Side-chain swaps in a nanobody directed at an Hpt domain

The target is an Hpt domain-containing protein from Kordiimonadales, and the sequence used here may represent just one domain of it. The site is a largely helical surface on which nonpolar side chains lie among several acidic residues and an arginine.

Target sequence: MMTDVPTFDPDPFERIKADVGEETARVLMASFRAEVEDALEALFAHHDGGNWALLDVESHALKSTARTFGALALGEAAERVEKEAEAGGVSEEAMAMLRETIIATLEATT

The binder is a nanobody (VHH) of 114 residues, with this starting sequence: QVQLVESGGGLVQAEGSLRLSCLVSGDISSINLMGWYRQAPGKQREFVARISSSGKINYADSVRGRFTISKDNSKKTLYLQMGSLQPEDTAVYYCRLIARGDYWGQGTQVTVSS

Predicted complex (target, then binder):
Amino acid sequence: MMTDVPTFDPDPFERIKADVGEETARVLMASFRAEVEDALEALFAHHDGGNWALLDVESHALKSTARTFGALALGEAAERVEKEAEAGGVSEEAMAMLRETIIATLEATT
Amino acid sequence: QVQLVESGGGLVQAEGSLRLSCLVSGDISSINLMGWYRQAPGKQREFVARISSSGKINYADSVRGRFTISKDNSKKTLYLQMGSLQPEDTAVYYCRLIARGDYWGQGTQVTVSS
């Protein structure tokens, strides 16, 4: 359910924290946040340029990283962009959802 | 509501300089991307420069080294310092803000004469 998917499932990251310890988990979260912010910039640049192949590759990577950290809404938004890019064009609606969920994810992890 | 108002465009001779400003009004998220785009007659709108809320900056290859993007958060203003201007830089320049919404200004004309 795209509109009802929570921003985060806490279980994946809590398991990471239990496995690697609090300090390492903090570093991993900072790295995740940096990757998500970079993706906002890169994905919009590719969409502006109509570079669907690059959008496909980078949205796929974002989807995988998001799901690893429990960022469920971000994972869904990235998957939609990935599927549309594979089909030869990404809609403004998919990019709007991606923008909103990226920002919500970054705000939720501060 | 968020509004973007560009200023600073005009007519300038080749090799000249201009500084564009974009004033942002309204409430926006602290996490955002701001940038400049341009559209020359008969061409598609193209990316010029972008700055993230964390301060990461990117330029189009065609302007790298000649243009400088910056912002002043206290004044809610985005800038584009354009140097070594050439006739090929002639375009309407647009400010863009990517936040919870995606906002564009109305554009400001830059004309570079030889």

All structures and outcomes here come from computed models of the complex, not from measurements. Residues are numbered sequentially along each chain, not by an antibody scheme. Every swap is made in the binder, and each variant is compared with the template, meaning the best design up to that point.

At the start, Ile31 of the binder's CDR1 rests on target Ile103 and Leu106, and Leu33 on target Leu40 and Glu41. In CDR2, Lys56 forms a salt bridge with target Glu41. Target Asp48 pairs with binder Arg50 and Arg96 and accepts a hydrogen bond from framework Tyr37. In CDR3, Ile98 lies against target Phe44 and Arg99, while Ala99 and Arg100 make backbone hydrogen bonds to that same arginine.

The first variant, Leu33→Val + Ile98→Trp + Asp102→Val, ranks far lower than the template. No reliable pose emerges, so its contacts cannot be described. Valine shortens the side chain that reaches target Leu40 and Glu41, tryptophan adds considerable bulk beside target Phe44, and a negative charge is removed near target Arg99. Any of these could disturb the fit.

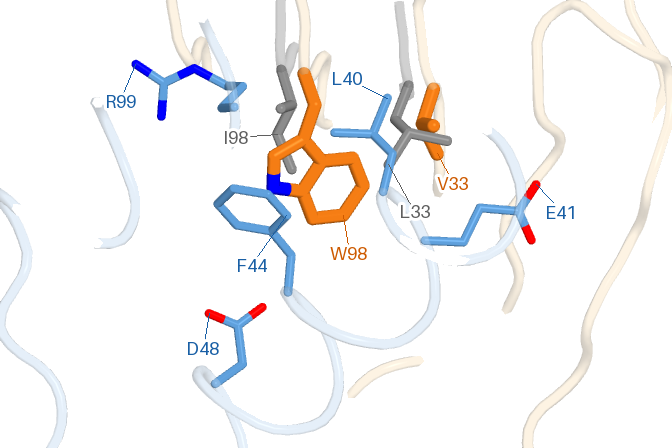
Ile98→Trp and Leu33→Val beside target Leu40, Glu41, Phe44 and Arg99, with old side chains in gray, new ones in orange and target residues in blue. The close-ups each come from a single predicted structure, whose polar contacts are dashed; a bond that most other predictions lack is treated as absent in the text.

With Ile31→Pro + Ser53→Asp, predicted binding is much weaker, and the binder's placement becomes uncertain. Proline may distort CDR1 where isoleucine covered target Ile103 and Leu106. Aspartate, replacing a serine that only grazed target Glu37, may set one negative charge against another. The two effects cannot be separated.

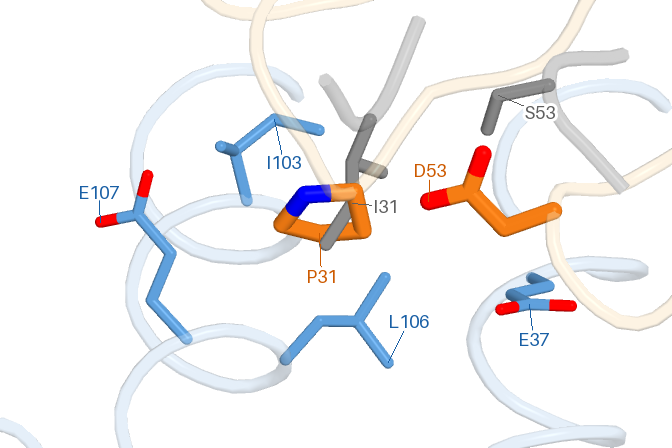
Ile31→Pro and Ser53→Asp with target Glu37, Ile103, Leu106 and Glu107.

Lys56→Tyr + Gly101→Gln is computed to be strongly unfavorable and yields no dependable model of the complex. Tyrosine cannot replace the lysine's salt bridge to target Glu41. Binder Gly101 has little contact with target Arg99, but glycine permits backbone shapes that glutamine adopts less readily, so the CDR3 loop may also suffer.

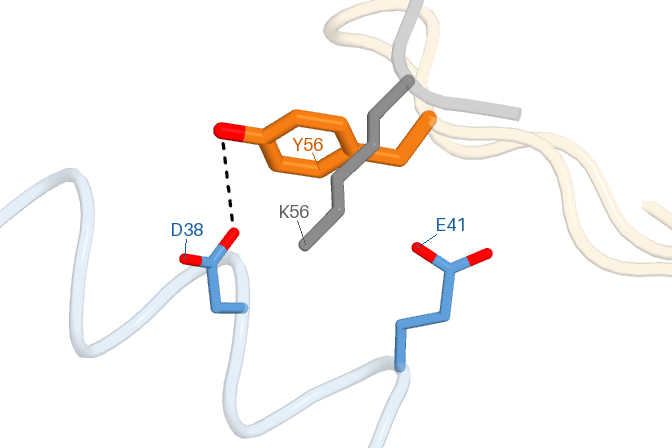
Lys56→Tyr next to target Asp38 and Glu41.

The variant Leu33→Ile + Asn58→Arg + Arg96→Ser ranks far lower, again without a settled pose. Serine gives up the salt bridge from binder Arg96 to target Asp48, a plausible cost. However, the altered branching over target Leu40 and the large new arginine near target Glu41 could contribute as well.

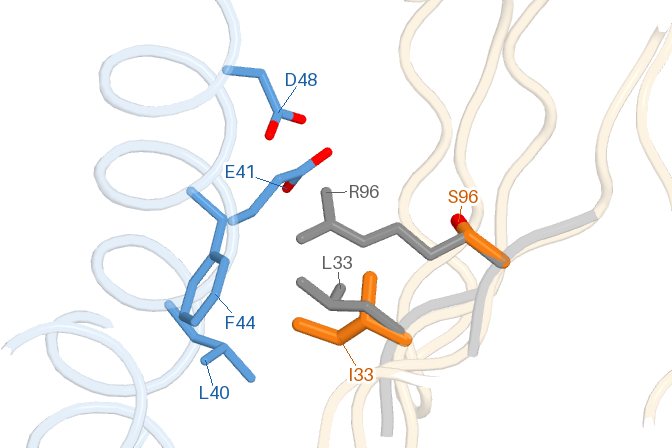
Leu33→Ile and Arg96→Ser, laid onto the template's pose, with target Leu40, Glu41, Phe44 and Asp48.

Asp102→Trp alone makes predicted binding much weaker. The aspartate only brushes target Arg99, and the variant cannot be placed with confidence, so the contacts do not explain the size of the loss. The acid may complement the nearby arginine or support the shape of CDR3, or there may simply be no room for tryptophan.

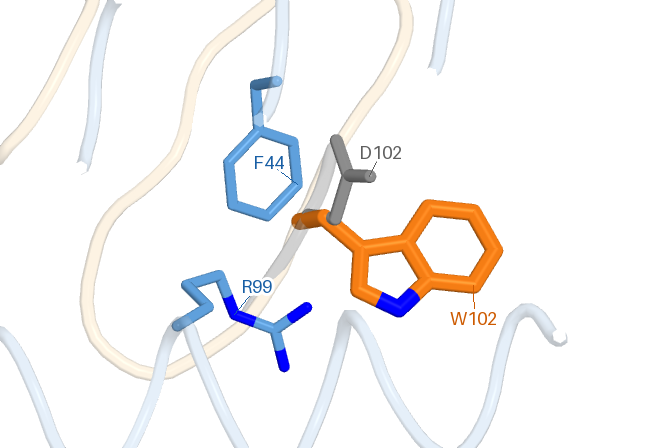
Asp102→Trp, superimposed on the template's pose, near target Phe44 and Arg99.

Arg100→Trp ranks higher than the template. The arginine lay across target Ile103 and Ala104 and formed a salt bridge with target Glu107. Tryptophan retains only the Ile103 contact and the backbone hydrogen bond to target Arg99, and binder Asp102 now sits near the like charge of target Glu92. These contacts do not account for the gain, although a broad ring may cover the nonpolar helix surface better than a flexible charged chain. This variant becomes the template.

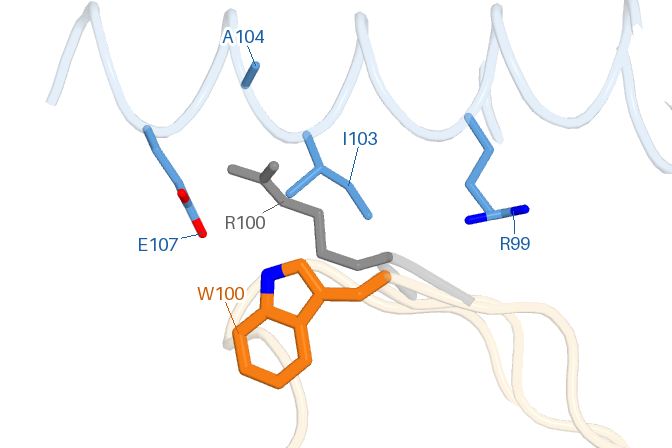
Arg100→Trp with target Arg99, Ile103, Ala104 and Glu107.

Predicted binding is weaker with Leu33→Val. Like leucine, valine touches target Leu40 and Glu41, but the surroundings rearrange: Glu41 now takes a hydrogen bond from binder Ser52 in place of Asn58, and binder Asp102 moves away from target Glu92. Leucine's extra reach probably fills this spot better, and it stays.

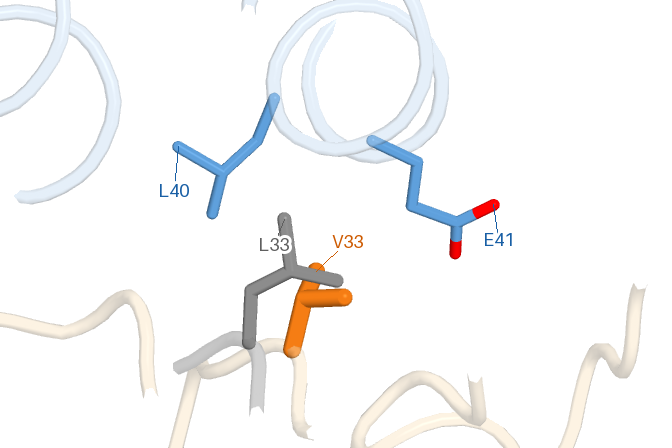
Leu33→Val against target Leu40 and Glu41.

Ile31→Phe + Ala99→Ser + Trp100→Tyr is computed to be favorable. Phe31 keeps the contact with target Leu106 and exchanges target Ile103 for Glu37 and Glu107. Tyr100 preserves the tryptophan's contacts and extends them to target Ala104 and Glu107, while binder Ser29 gains a hydrogen bond to Glu107. Ser99 loses the backbone hydrogen bond that alanine made to target Arg99. Wider coverage of the helix by the two rings may outweigh that loss, though the credit cannot be assigned from this variant. All three swaps enter the template.

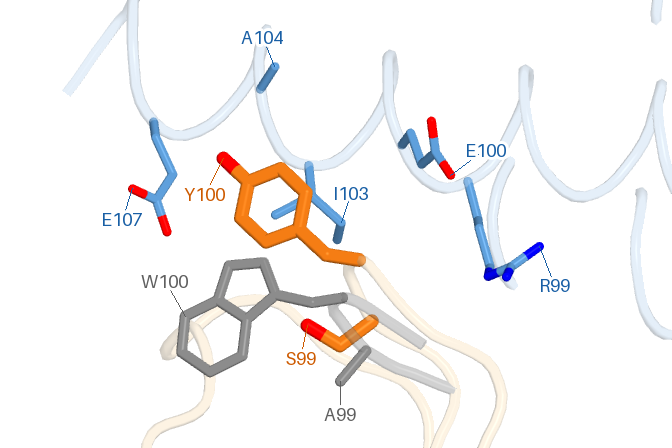
Trp100→Tyr and Ala99→Ser along target Arg99, Glu100, Ile103, Ala104 and Glu107.

Combining Ser29→Gly + Ser99→Tyr + Asp102→Ser gives a variant that ranks far lower and has no trustworthy pose. Glycine lacks the hydroxyl with which serine can bond to target Glu107, and tyrosine puts a large ring where a small residue skimmed target Arg99 and Ile103. The third swap removes an aspartate that now leans on target Arg99. Each is a possible cause.

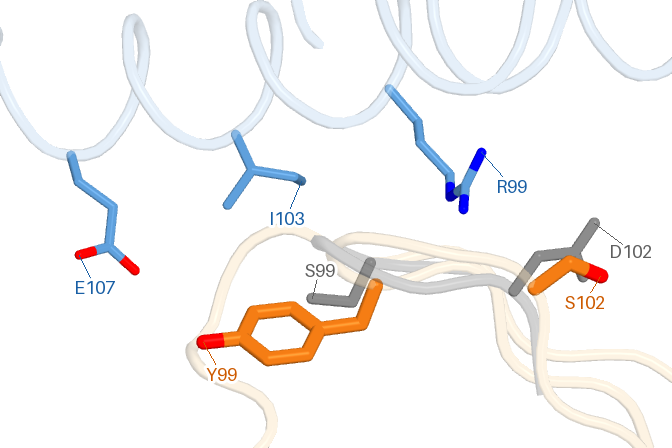
Asp102→Ser and Ser99→Tyr, laid onto the template's pose, with target Arg99, Ile103 and Glu107.

For Phe31→Asp + Tyr100→Arg, predicted binding is much weaker. Asp31 still touches target Leu106 and forms a salt bridge with target Arg33, but it also lies close to the negative charge of target Glu37. Arg100 recovers its salt bridge to target Glu107, and binder Ser54 gains a hydrogen bond to Glu37. The added salt bridges apparently fail to make up for the two rings, perhaps because charged groups are costly to strip of water on a partly nonpolar surface.

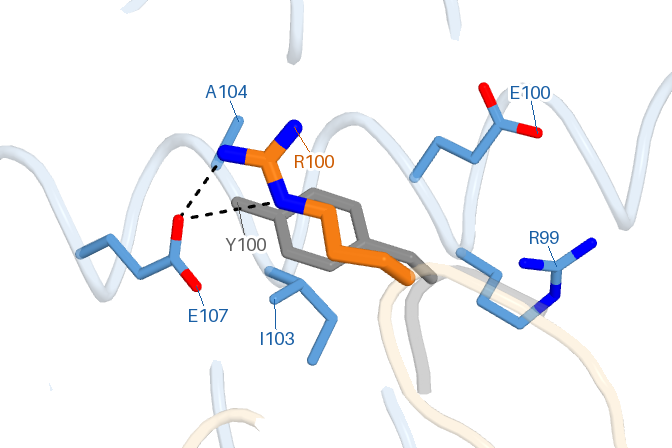
Tyr100→Arg beside target Arg99, Ile103, Ala104 and Glu107.

Phe31→Tyr + Leu33→Phe is computed to be strongly unfavorable, leaving the pose unresolved. One swap adds a hydroxyl to the ring on target Leu106, and the other puts a rigid ring where leucine met target Leu40 and Glu41. Crowding at binder position 33 is a reasonable guess, but the hydroxyl cannot be excluded.

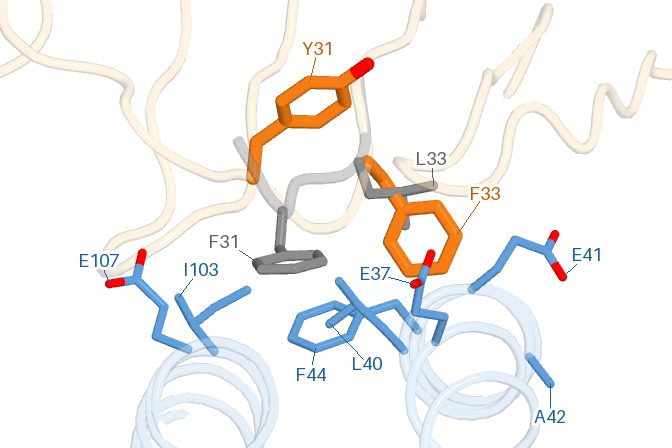
Phe31→Tyr and Leu33→Phe, superimposed on the template's pose, with target Glu37, Leu40, Glu41, Phe44, Ile103 and Glu107.

With Ile28→Val + Asn58→Lys, predicted binding is stronger. Binder position 28 has no consistent target contact before or after, whereas Lys58 lies against target Glu41 and replaces the asparagine's hydrogen bond with a salt bridge. Binder Ser53 and Ser54 gain hydrogen bonds to target Glu37 as Phe31 leaves it. Binder Arg50 loses its bridge to target Asp48, and Asp102 is no longer close to target Glu92. A better match between CDR2 and the acidic helix seems the likely benefit, although Val28 could act indirectly. Both swaps are carried forward.

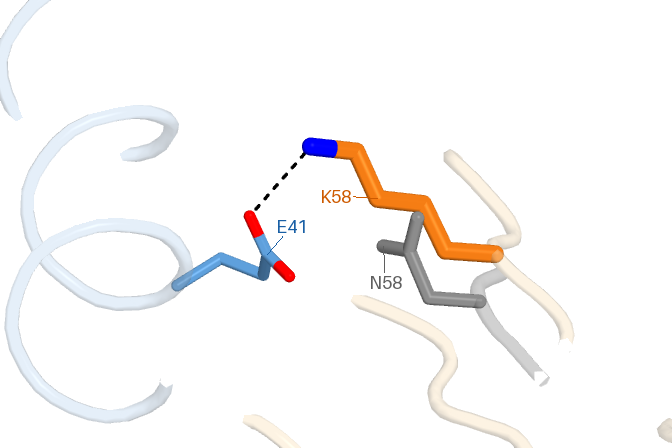
Asn58→Lys next to target Glu41.

Ser54→Ala ranks far lower than this new template. Without the hydroxyl, the hydrogen bond to target Glu37 gives way to a marginal contact, and binder Asp102 also stops resting on target Arg99. So large an effect from so small a swap suggests that the hydrogen bond helps to seat the binder as a whole.

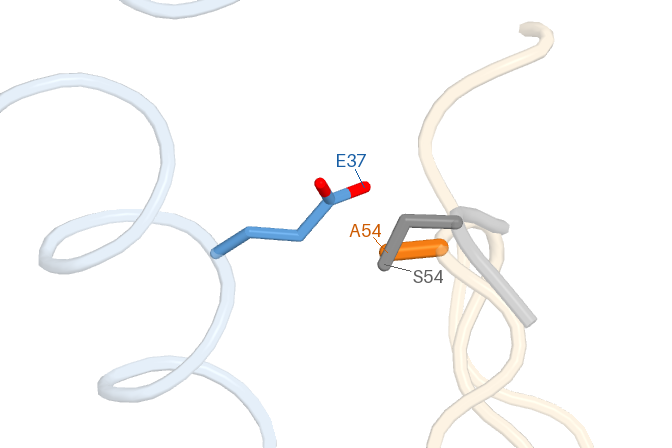
Ser54→Ala next to target Glu37.

The reversal Phe31→Ile weakens predicted binding. Isoleucine keeps the contacts with target Leu106 and Glu107 and adds Ile103, and binder Ser99 gains a backbone hydrogen bond to target Arg99. Farther off, however, binder Tyr37 loses its hydrogen bond to target Asp48, and Lys58 its salt bridge to target Glu41. This single swap supports a contribution from phenylalanine itself, possibly through holding the binder at an angle that suits those distant contacts.

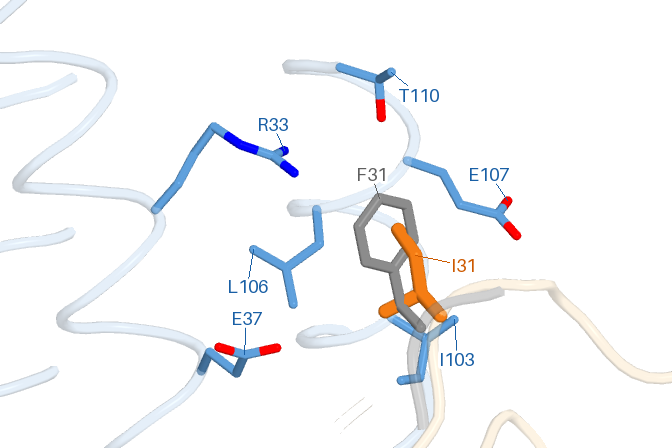
Phe31→Ile among target Arg33, Glu37, Ile103, Leu106, Glu107 and Thr110.

Leu33→Glu + Ile98→Phe is computed to be highly unfavorable, and no credible arrangement of the complex results. Glutamate brings a negative charge to a position lying on target Leu40 and Glu41, a poor chemical match for either. Phenylalanine may also be too large for the isoleucine's place against target Phe44 and Arg99.

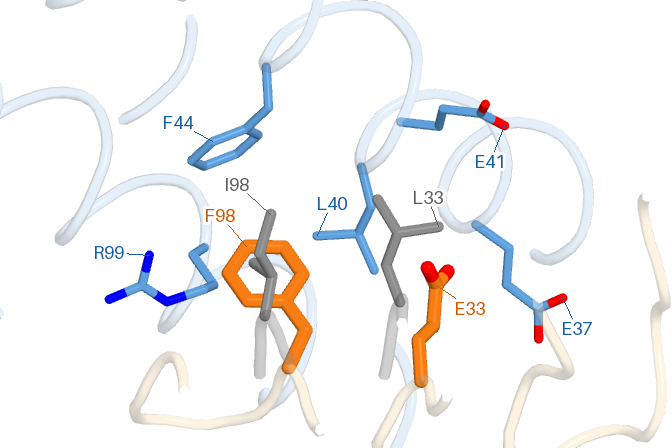
Ile98→Phe and Leu33→Glu with target Glu37, Leu40, Glu41, Phe44 and Arg99.

The CDR2 variant Ser52→Asn + Ser53→Gly + Lys56→Gly ranks far lower. Asn52, like the serine, hardly reaches target Glu37, while the glycines forfeit the hydrogen bond from Ser53 to Glu37 and the salt bridge that Lys56 makes with target Asp38 in this template. Binder Ile98 gains contact with target Leu40, but the bonds from binder Tyr37 to target Asp48 and from Lys58 to target Glu41 disappear. Lost polar contacts and a more flexible loop could both be responsible.

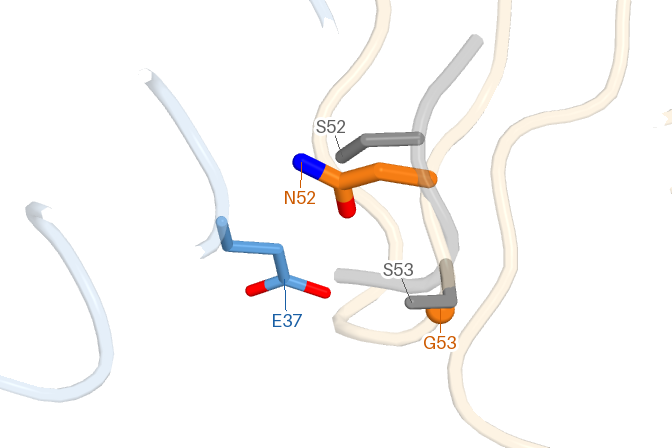
Ser53→Gly and Ser52→Asn near target Glu37.

Predicted binding is much weaker after Arg50→Leu. In the template, this arginine lies against target Glu41 and forms a salt bridge with it, whereas the shorter, neutral leucine makes no lasting contact with the target. Binder Lys58 therefore seems unable to serve this acidic patch adequately without the arginine.

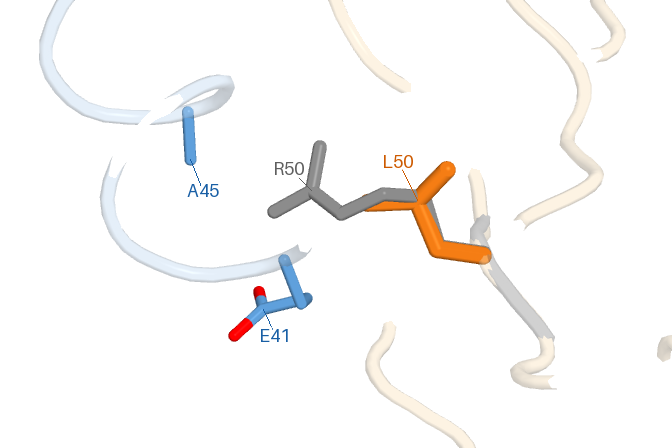
Arg50→Leu with target Glu41 and Ala45.

Ser52→Arg is computed to be strongly unfavorable. Where serine scarcely met target Glu37, arginine lies on target Glu37 and Asp38 and forms salt bridges with Asp38 and Glu41. At the same time, binder Lys58 loses its own bridge to Glu41, and Tyr37 its hydrogen bond to target Asp48. The new arginine appears to compete for acids that already have partners and to shift the binder in doing so.

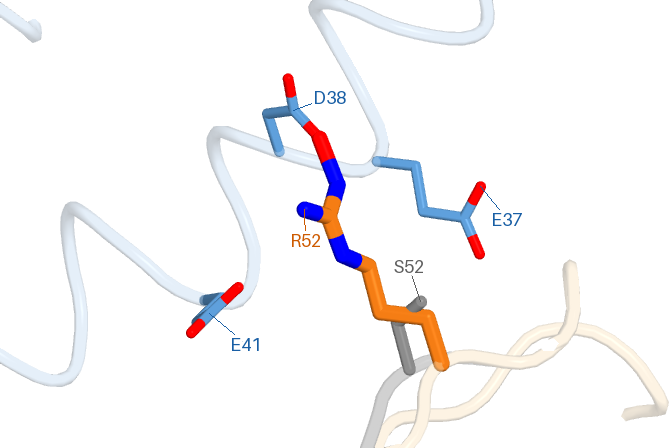
Ser52→Arg with target Glu37, Asp38 and Glu41.

The best design overall carries Ile28→Val + Ile31→Phe + Asn58→Lys + Ala99→Ser + Arg100→Tyr. It ranks far higher than the starting nanobody, and its interface is predicted with confidence.

Final sequence: QVQLVESGGGLVQAEGSLRLSCLVSGDVSSFNLMGWYRQAPGKQREFVARISSSGKIKYADSVRGRFTISKDNSKKTLYLQMGSLQPEDTAVYYCRLISYGDYWGQGTQVTVSS

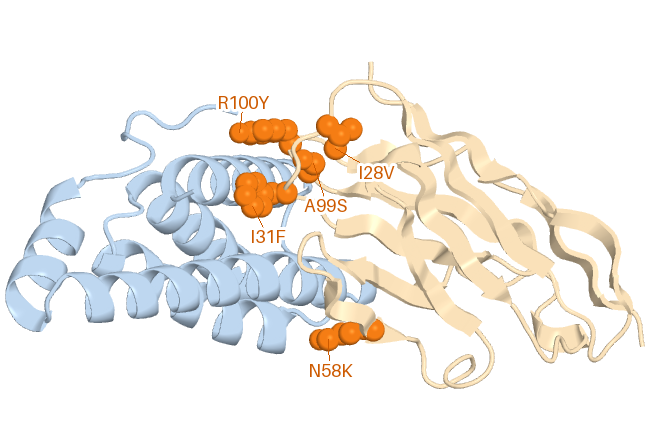
The whole final complex, with the target in pale blue, the binder in pale orange and the side chains that differ from the start as orange spheres.

The predictions favor a binder that treats the site as three zones. Over target Ile103, Ala104, Leu106 and Glu107, they favor aromatic side chains, with phenylalanine at binder position 31 and tyrosine at 100, flanked by a hydrogen bond from Ser29. Tryptophan at 100 also outranks arginine, despite the arginine's salt bridge. Over target Leu40 and Phe44, the medium-sized aliphatic side chains of binder Leu33 and Ile98 are preferred, although position 98 was only ever changed together with position 33.

Along the target's acidic residues, the predictions favor precisely placed hydroxyls and positive charges. Binder Ser53 and Ser54 serve target Glu37, Lys56 serves target Asp38, Arg50 and Lys58 serve target Glu41, and Tyr37 and Arg96 serve target Asp48. Single swaps give the clearest support to Ser54 and Arg50, and also favor Asp102 over tryptophan beside target Arg99.

The predictions argue against shortening binder Leu33 or stripping CDR2 of its polar partners and, less directly, against rings at positions 33 and 98 or acids at 31, 33 and 53. They also disfavor enlarging Ser52 to arginine: even on this acidic surface, an added positive charge is expected to help only where it fits with the contacts around it.